Side-chain swaps in a minibinder against a SocA-like Panacea domain protein

The target is an antitoxin SocA-like Panacea domain-containing protein from Alphaproteobacteria.

Target sequence: MTTVSSQTVANAFISLAKQRNKMLTPMQVLKLVYLAHGWTLGYTGKPLIHDKIEAWKYGPVVPALYETIRAYRSAPIPYPVPAPPDEQLSDEQSDMIRRVYNTYENMDGIQLSNLTHQQNTPWDKIYNQGTGDWAGIPDTLIKEFYQKKVAANGEEA

Starting binder sequence: FNEALLEQLKAEYEDLVFELGDLDHAPGGDSNSEEAKELRKEIHEKMEKKYDLIMKLSQENKEDQ

All structures and binding outcomes here are computed predictions, untested by experiment.

Round 1 makes F18L, D22E, D24L and Y51F in the starting binder, the initial reference, and predicted binding is greatly reduced. The variant cannot be placed reliably on the target. In the reference, binder Phe18 lies among target Pro26, Leu30, Tyr66, Arg70 and Arg73, while binder Asp22 pairs with both arginines and Tyr51 hydrogen-bonds to target Asn114. Disturbing these together may be too much.

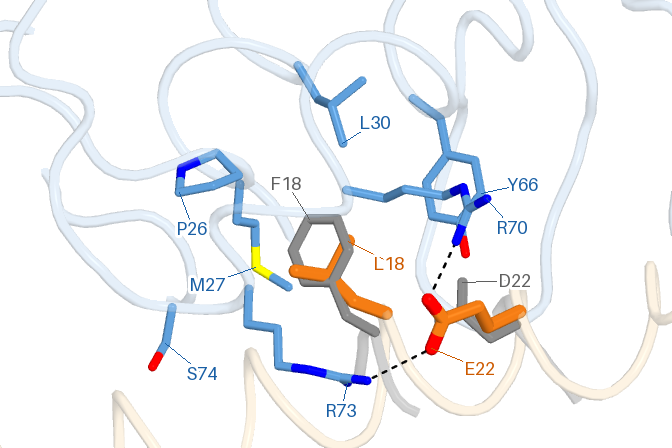
F18L and D22E, with old side chains gray and new ones orange, beside target Pro26, Tyr66, Arg70 and Arg73 in blue. Each close-up shows one of several predicted models, with close polar atoms joined by dashes; the text counts only contacts that most of the models share.

Round 2 tries H25K and M47K, and predicted binding is sharply reduced, with no trustworthy pose. Binder His25 normally rests against target Trp56 and Trp134, and Met47 against target Tyr58. Charged lysines may be poor substitutes against these rings, though either swap could be responsible.

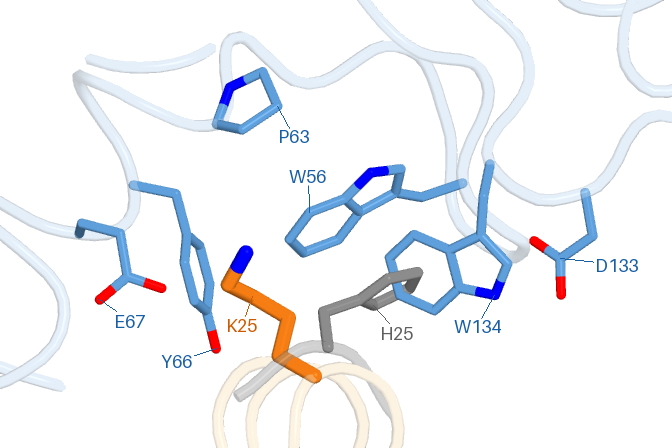
H25K near target Trp56, Tyr66, Glu67 and Trp134.

With D24R and H25Y in round 3, predicted binding is improved. Binder Asp24 touched only target Trp134, whereas arginine keeps that contact, reaches target Trp56 and forms a salt bridge with target Glu54. Binder Tyr25 leaves the tryptophans that histidine touched and lies against target Tyr66, Glu67 and Arg70, hydrogen-bonding to the glutamate. Both swaps plausibly help: arginine's flat, positive end suits aromatic rings beside an acid, and tyrosine offers a broad ring with a polar tip. This design becomes the reference.

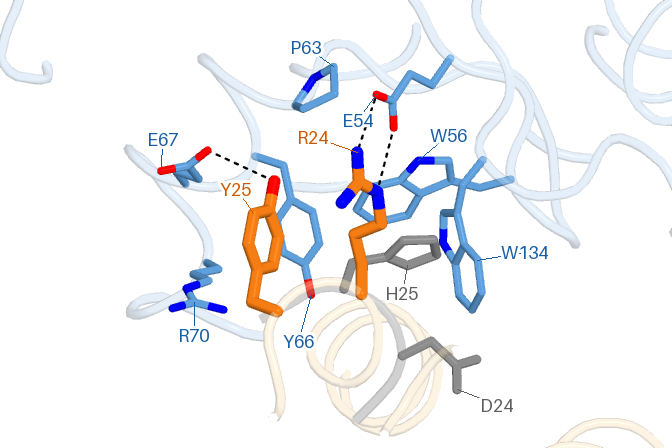
H25Y and D24R among target Glu54, Trp56, Tyr66, Glu67 and Trp134.

Round 4 brings L20F, S31P, K50R and D52K, and predicted binding is improved. Binder Phe20 retains leucine's contacts with target Lys57 and Tyr58 and adds target Trp134. In the binder's loop, Pro31 also meets that tryptophan, where serine had no lasting contact, and binder Arg40 gains a salt bridge to target Asp133. Binder positions 50 and 52 stay off the interface. Fuller coverage of the tryptophan may explain the gain, but no swap is isolated. All four enter the reference.

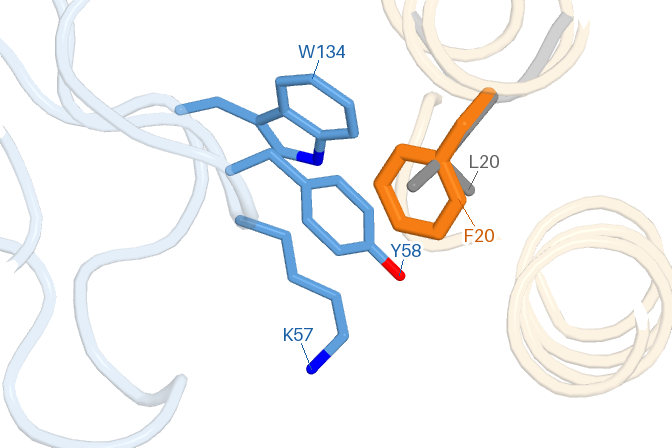
L20F beside target Lys57, Tyr58 and Trp134.

In round 5, A11R, Y13Q, E14T and F20W leave predicted binding greatly reduced. The first three positions keep their target neighbours, but binder Trp20 holds only target Lys57, giving up Tyr58 and Trp134. Binder Pro31 also leaves that tryptophan, and binder His44 trades its hydrogen bond to target Tyr58 for one to Lys57. The larger ring may unsettle this patch, although the other swaps could contribute.

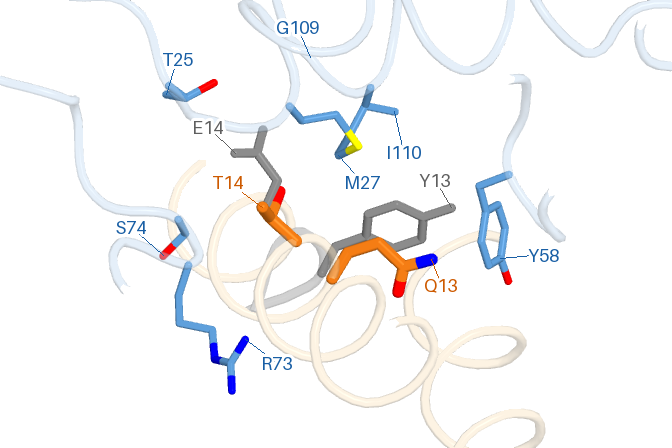
E14T and Y13Q near target Thr25, Met27, Ser74 and Ile110.

Round 6 combines K10I, A11P, E14F and F18H. Predicted binding is severely reduced, and no dependable complex emerges. The swaps remove the charge that paired binder Lys10 with target Asp108, put a proline inside the first helix, and replace the well-surrounded binder Phe18 with a smaller, more polar ring. Any of these could be costly, as could a bulky ring beside target Met27 and Ser74.

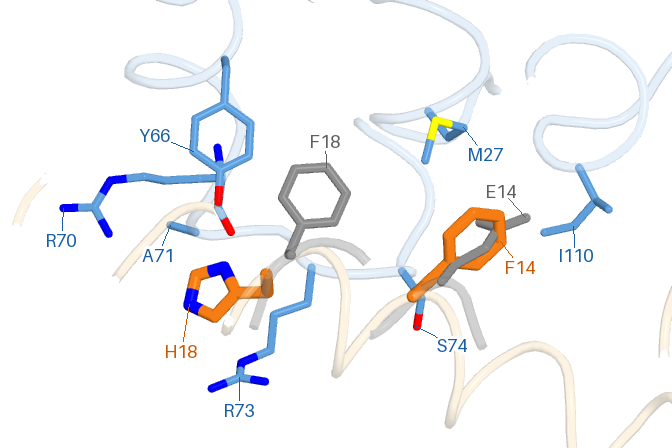
F18H and E14F beside target Met27, Tyr66, Arg70, Arg73 and Ser74.

After F20R, G21D, D22S and M47A in round 7, predicted binding is essentially unchanged. Binder Arg20 still lies against target Lys57 and Tyr58, while Ala47 only grazes that tyrosine. Binder Ser22 keeps the backbone hydrogen bond to target Tyr66 but loses the side-chain bond and the salt bridges to target Arg70 and Arg73. New contacts may compensate, as binder Asp21 meets target Trp56 and Tyr66, and binder Asp15 pairs with target Arg73. The swaps are not kept.

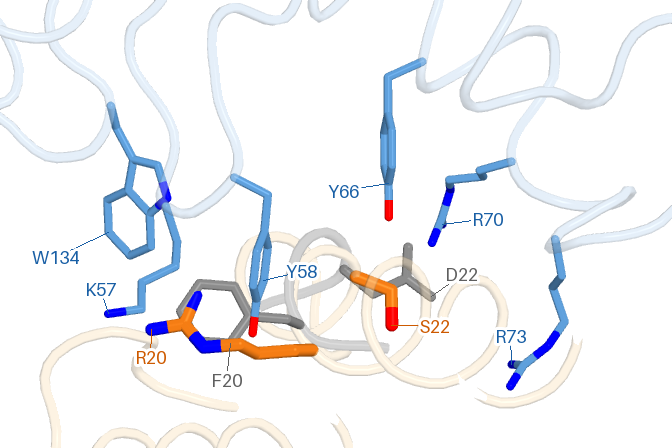
F20R and D22S with target Lys57, Tyr58, Tyr66, Arg70 and Arg73.

Round 8 tests Y13I, D15E, V17L and R40D, and predicted binding is reduced. Binder Glu15 gains a salt bridge to target Arg73, Leu17 reaches target Tyr58, and position 40 switches its charge partner from target Asp133 to Lys57. However, binder Lys10 and Arg24 lose their bridges to target Asp108 and Glu54, and binder Phe20 leaves target Trp134. This mixed exchange does not clearly explain the decline.

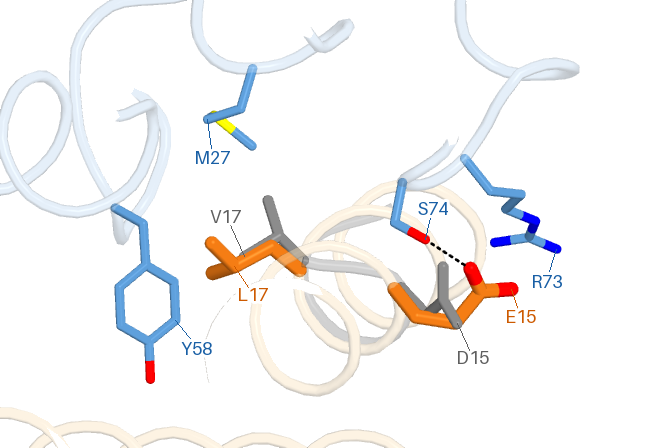
D15E and V17L near target Met27, Tyr58, Arg73 and Ser74.

The swaps in round 9 are Q8R, G21S, G29L and M47A, and predicted binding is improved. Binder Ser21 settles against target Trp56 and Tyr66, which glycine scarcely reached. Binder Ala47 largely gives up methionine's contact with target Tyr58, and binder Val17 now touches that ring. Binder Phe18 adds target Met27, while binder positions 8 and 29 make no persistent contact. A closer seating of the first helix is a possible cause, despite binder Tyr25 losing its hydrogen bond and Arg40 its salt bridge. The reference takes all four swaps.

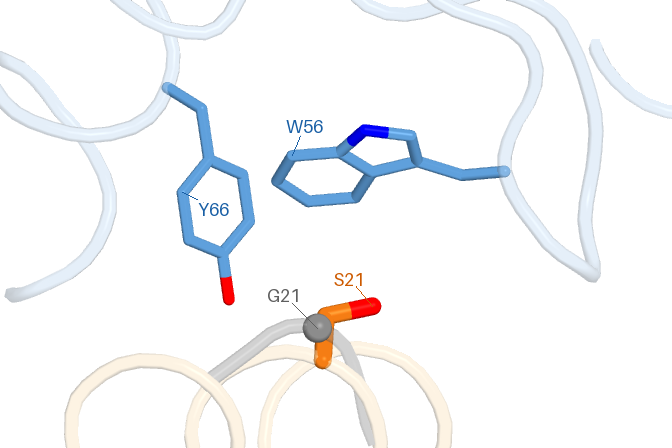
G21S beside target Trp56 and Tyr66.

Round 10 introduces S21N, D22W, R24I and I54E, leaving predicted binding greatly reduced and the binder's placement uncertain. Tryptophan cannot reproduce binder Asp22's salt bridges to target Arg70 and Arg73, nor isoleucine the bridge from binder Arg24 to target Glu54. Losing both charge matches while adding bulk is a plausible cause.

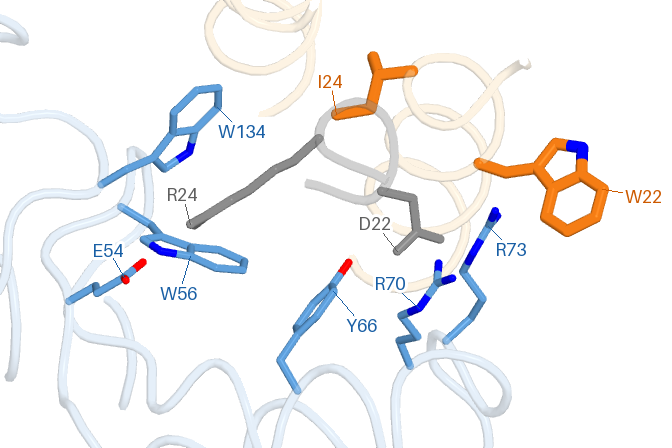
D22W and R24I, laid onto the earlier design's pose, near target Glu54, Trp56, Arg70 and Arg73.

With E19Q, F20L, D22E and R24T in round 11, predicted binding is strongly reduced. Binder Thr24 loses arginine's bridge to target Glu54 and its packing with target Trp56, and only brushes Trp134. Binder Glu22 still pairs with target Arg70 but loses Arg73 and the backbone hydrogen bond to target Tyr66. Binder Phe18 also slips off target Pro26. Side-chain reach appears to matter here as well as charge.

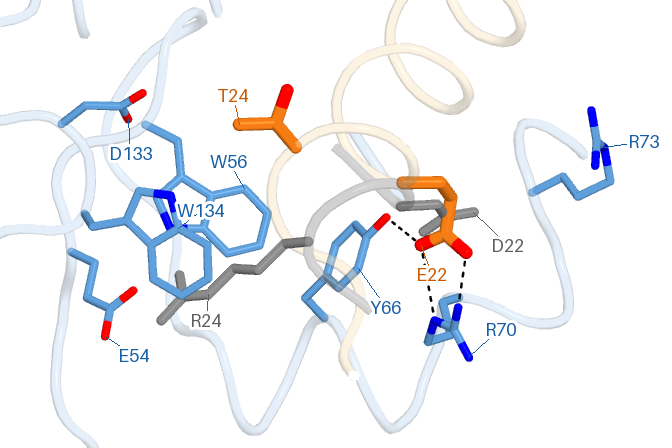
D22E and R24T among target Glu54, Trp56, Tyr66, Arg70, Arg73 and Trp134.

Round 12 makes E14D, F18L, F20Y and Y51R, and predicted binding is reduced. Binder Leu18 keeps target Tyr66 and Arg73 but no longer reaches Pro26, Met27, Leu30 or Arg70, suggesting that it underfills the pocket. The shorter binder Asp14 loses the hydrogen bond to target Thr25, and binder Arg51 abandons target Ile110 and Asn114. Binder Tyr20 preserves phenylalanine's contacts and seems the least likely cause.

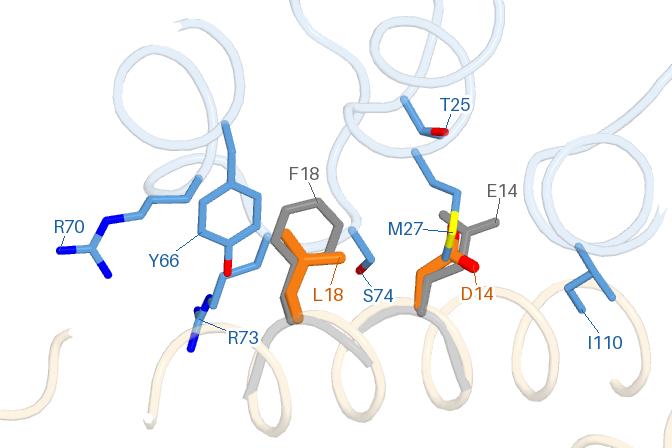
F18L and E14D near target Thr25, Met27, Tyr66, Arg73 and Ser74.

Round 13 pairs F20Y with S21G, and predicted binding is about unchanged, so the reference stays. Binder Tyr20 contacts target Lys57 and Tyr58 as phenylalanine does, while Gly21 falls back to a faint touch on target Trp56 and Tyr66. Unless the swaps offset each other, binder Ser21 is unlikely to account alone for the gain in round 9.

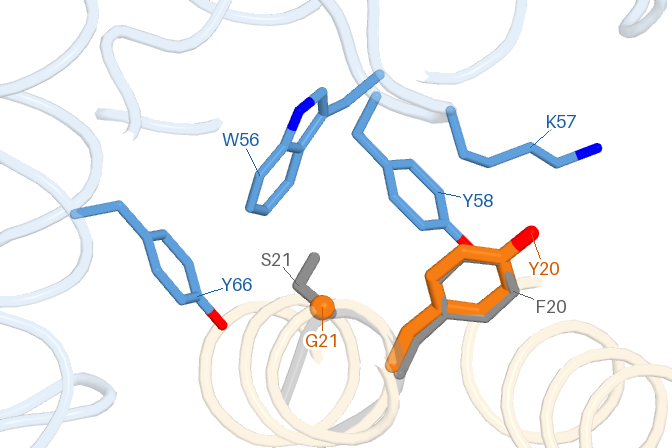
F20Y and S21G beside target Trp56, Lys57, Tyr58 and Tyr66.

For V17I, D22P, R24Y and Y51F in round 14, predicted binding is heavily reduced. Without a credible pose, the explanation rests on chemistry. Proline at binder position 22 removes the acid facing target Arg70 and Arg73 and may distort the helix. The binder also loses its positive partner for target Glu54 and the hydroxyl available to target Asn114.

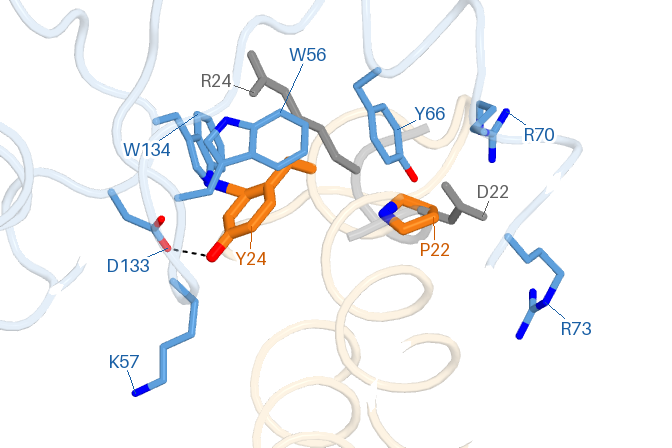
D22P and R24Y near target Trp56, Tyr66, Arg70, Arg73 and Trp134.

In round 15, K10R and E19R leave predicted binding effectively unchanged. Binder Arg10 repeats lysine's salt bridge to target Asp108 and its contact with Ile110, so either positive residue seems adequate. Binder Arg19 lies against target Arg73, which glutamate hardly touched, but repulsion between like charges may cancel the added packing. Neither swap is kept.

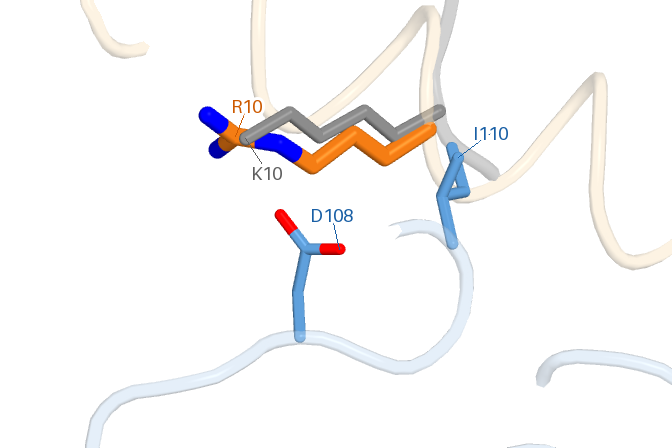
K10R beside target Asp108 and Ile110.

Round 16 applies D15S, F20K, Y25I and R40I. Predicted binding is greatly reduced. Binder Ser15 loses aspartate's hydrogen bonds to target Ser74. Binder Ile25 touches target Tyr66 and Trp134 but misses Trp56, Glu67 and Arg70, which the tyrosine ring reached. Binder positions 31 and 40 both leave target Trp134, and binder Arg24 shifts from target Glu54 to Asp133. The cost is probably spread over several sites.

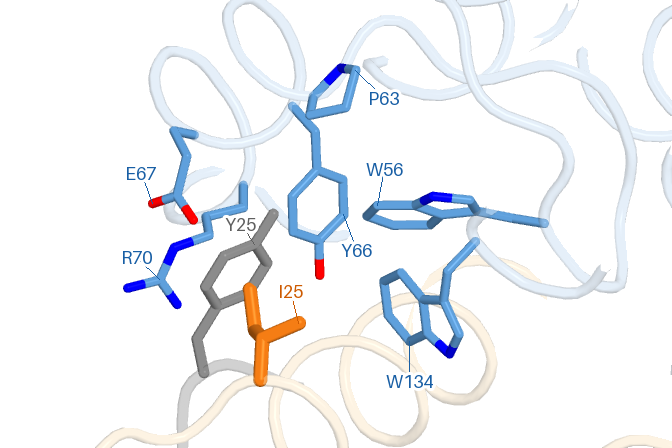
Y25I among target Trp56, Tyr66, Glu67, Arg70 and Trp134.

With F20A and K62R in round 17, predicted binding is roughly unchanged, and the reference stands. Binder Ala20 loses the ring's contacts with target Lys57 and Tyr58, while binder position 62 has no stable contact either way. The ring therefore looks dispensable in this design, which cautions against crediting L20F for round 4.

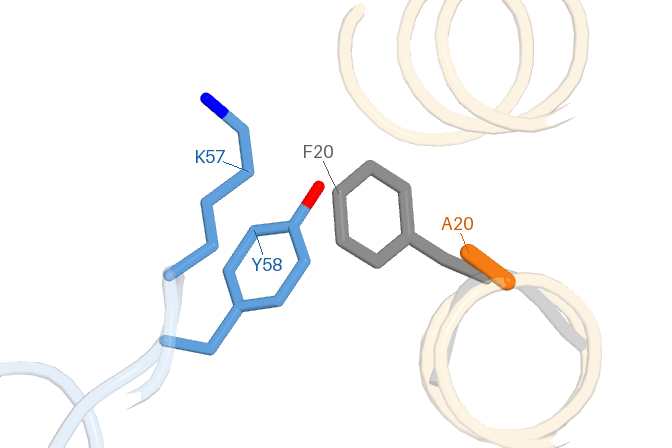
F20A beside target Lys57 and Tyr58.

Round 18 tries R24Q and Y51H, and predicted binding is reduced. Binder Gln24 still rests on target Trp56 and Trp134 but has no charge to pair with Glu54. Binder His51 keeps the hydrogen bond to target Asn114 but loses tyrosine's packing there and on target Ile110. Each replacement does only part of the original job, and either shortfall could explain the result.

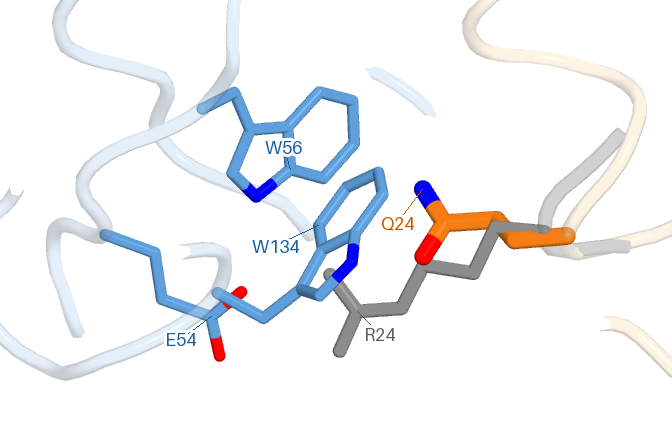
R24Q near target Glu54, Trp56 and Trp134.

The best design is the reference from round 9, whose predicted binding is greatly improved over the start, with a confidently modelled interface. It carries Q8R, L20F, G21S, D24R, H25Y, G29L, S31P, M47A, K50R and D52K.

Final binder sequence: FNEALLERLKAEYEDLVFEFSDLRYAPGLDPNSEEAKELRKEIHEKAEKRYKLIMKLSQENKEDQ

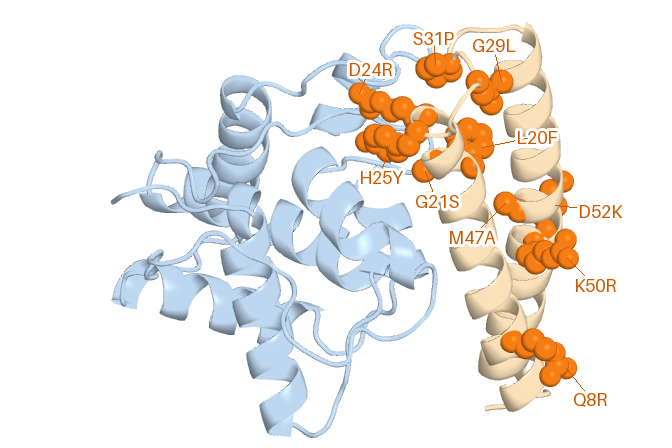
The final complex, with the target pale blue, the binder pale orange and side chains that differ from the start as orange spheres.

The predictions favor a binder whose first helix carries most of the interface, although grouped swaps make each preference an inference. Binder Phe18 supplies a large nonpolar ring for the pocket around target Pro26, Met27, Leu30 and Tyr66. Binder Arg24 combines a positive charge for target Glu54 with packing on Trp56 and Trp134, and binder Tyr25 spreads a broad ring across target Tyr66, Glu67 and Arg70. A short acid at binder position 22 suits target Arg70 and Arg73, though serine is tolerated in a variant with an acid next door. Binder Glu14 and Asp15 provide hydrogen bonds to target Thr25 and Ser74, and either lysine or arginine at binder position 10 serves target Asp108. On the second helix, binder Tyr51 offers both packing and a hydrogen bond at target Ile110 and Asn114, while binder His44, never varied, bonds to target Tyr58.

Binder positions 20, 21 and 47 are more forgiving and accept small residues. The predictions argue against prolines within the first helix, smaller side chains at binder positions 18 and 25, longer or bulkier ones at 22, loss of the positive charge at 24, and replacement of the tyrosine at 51.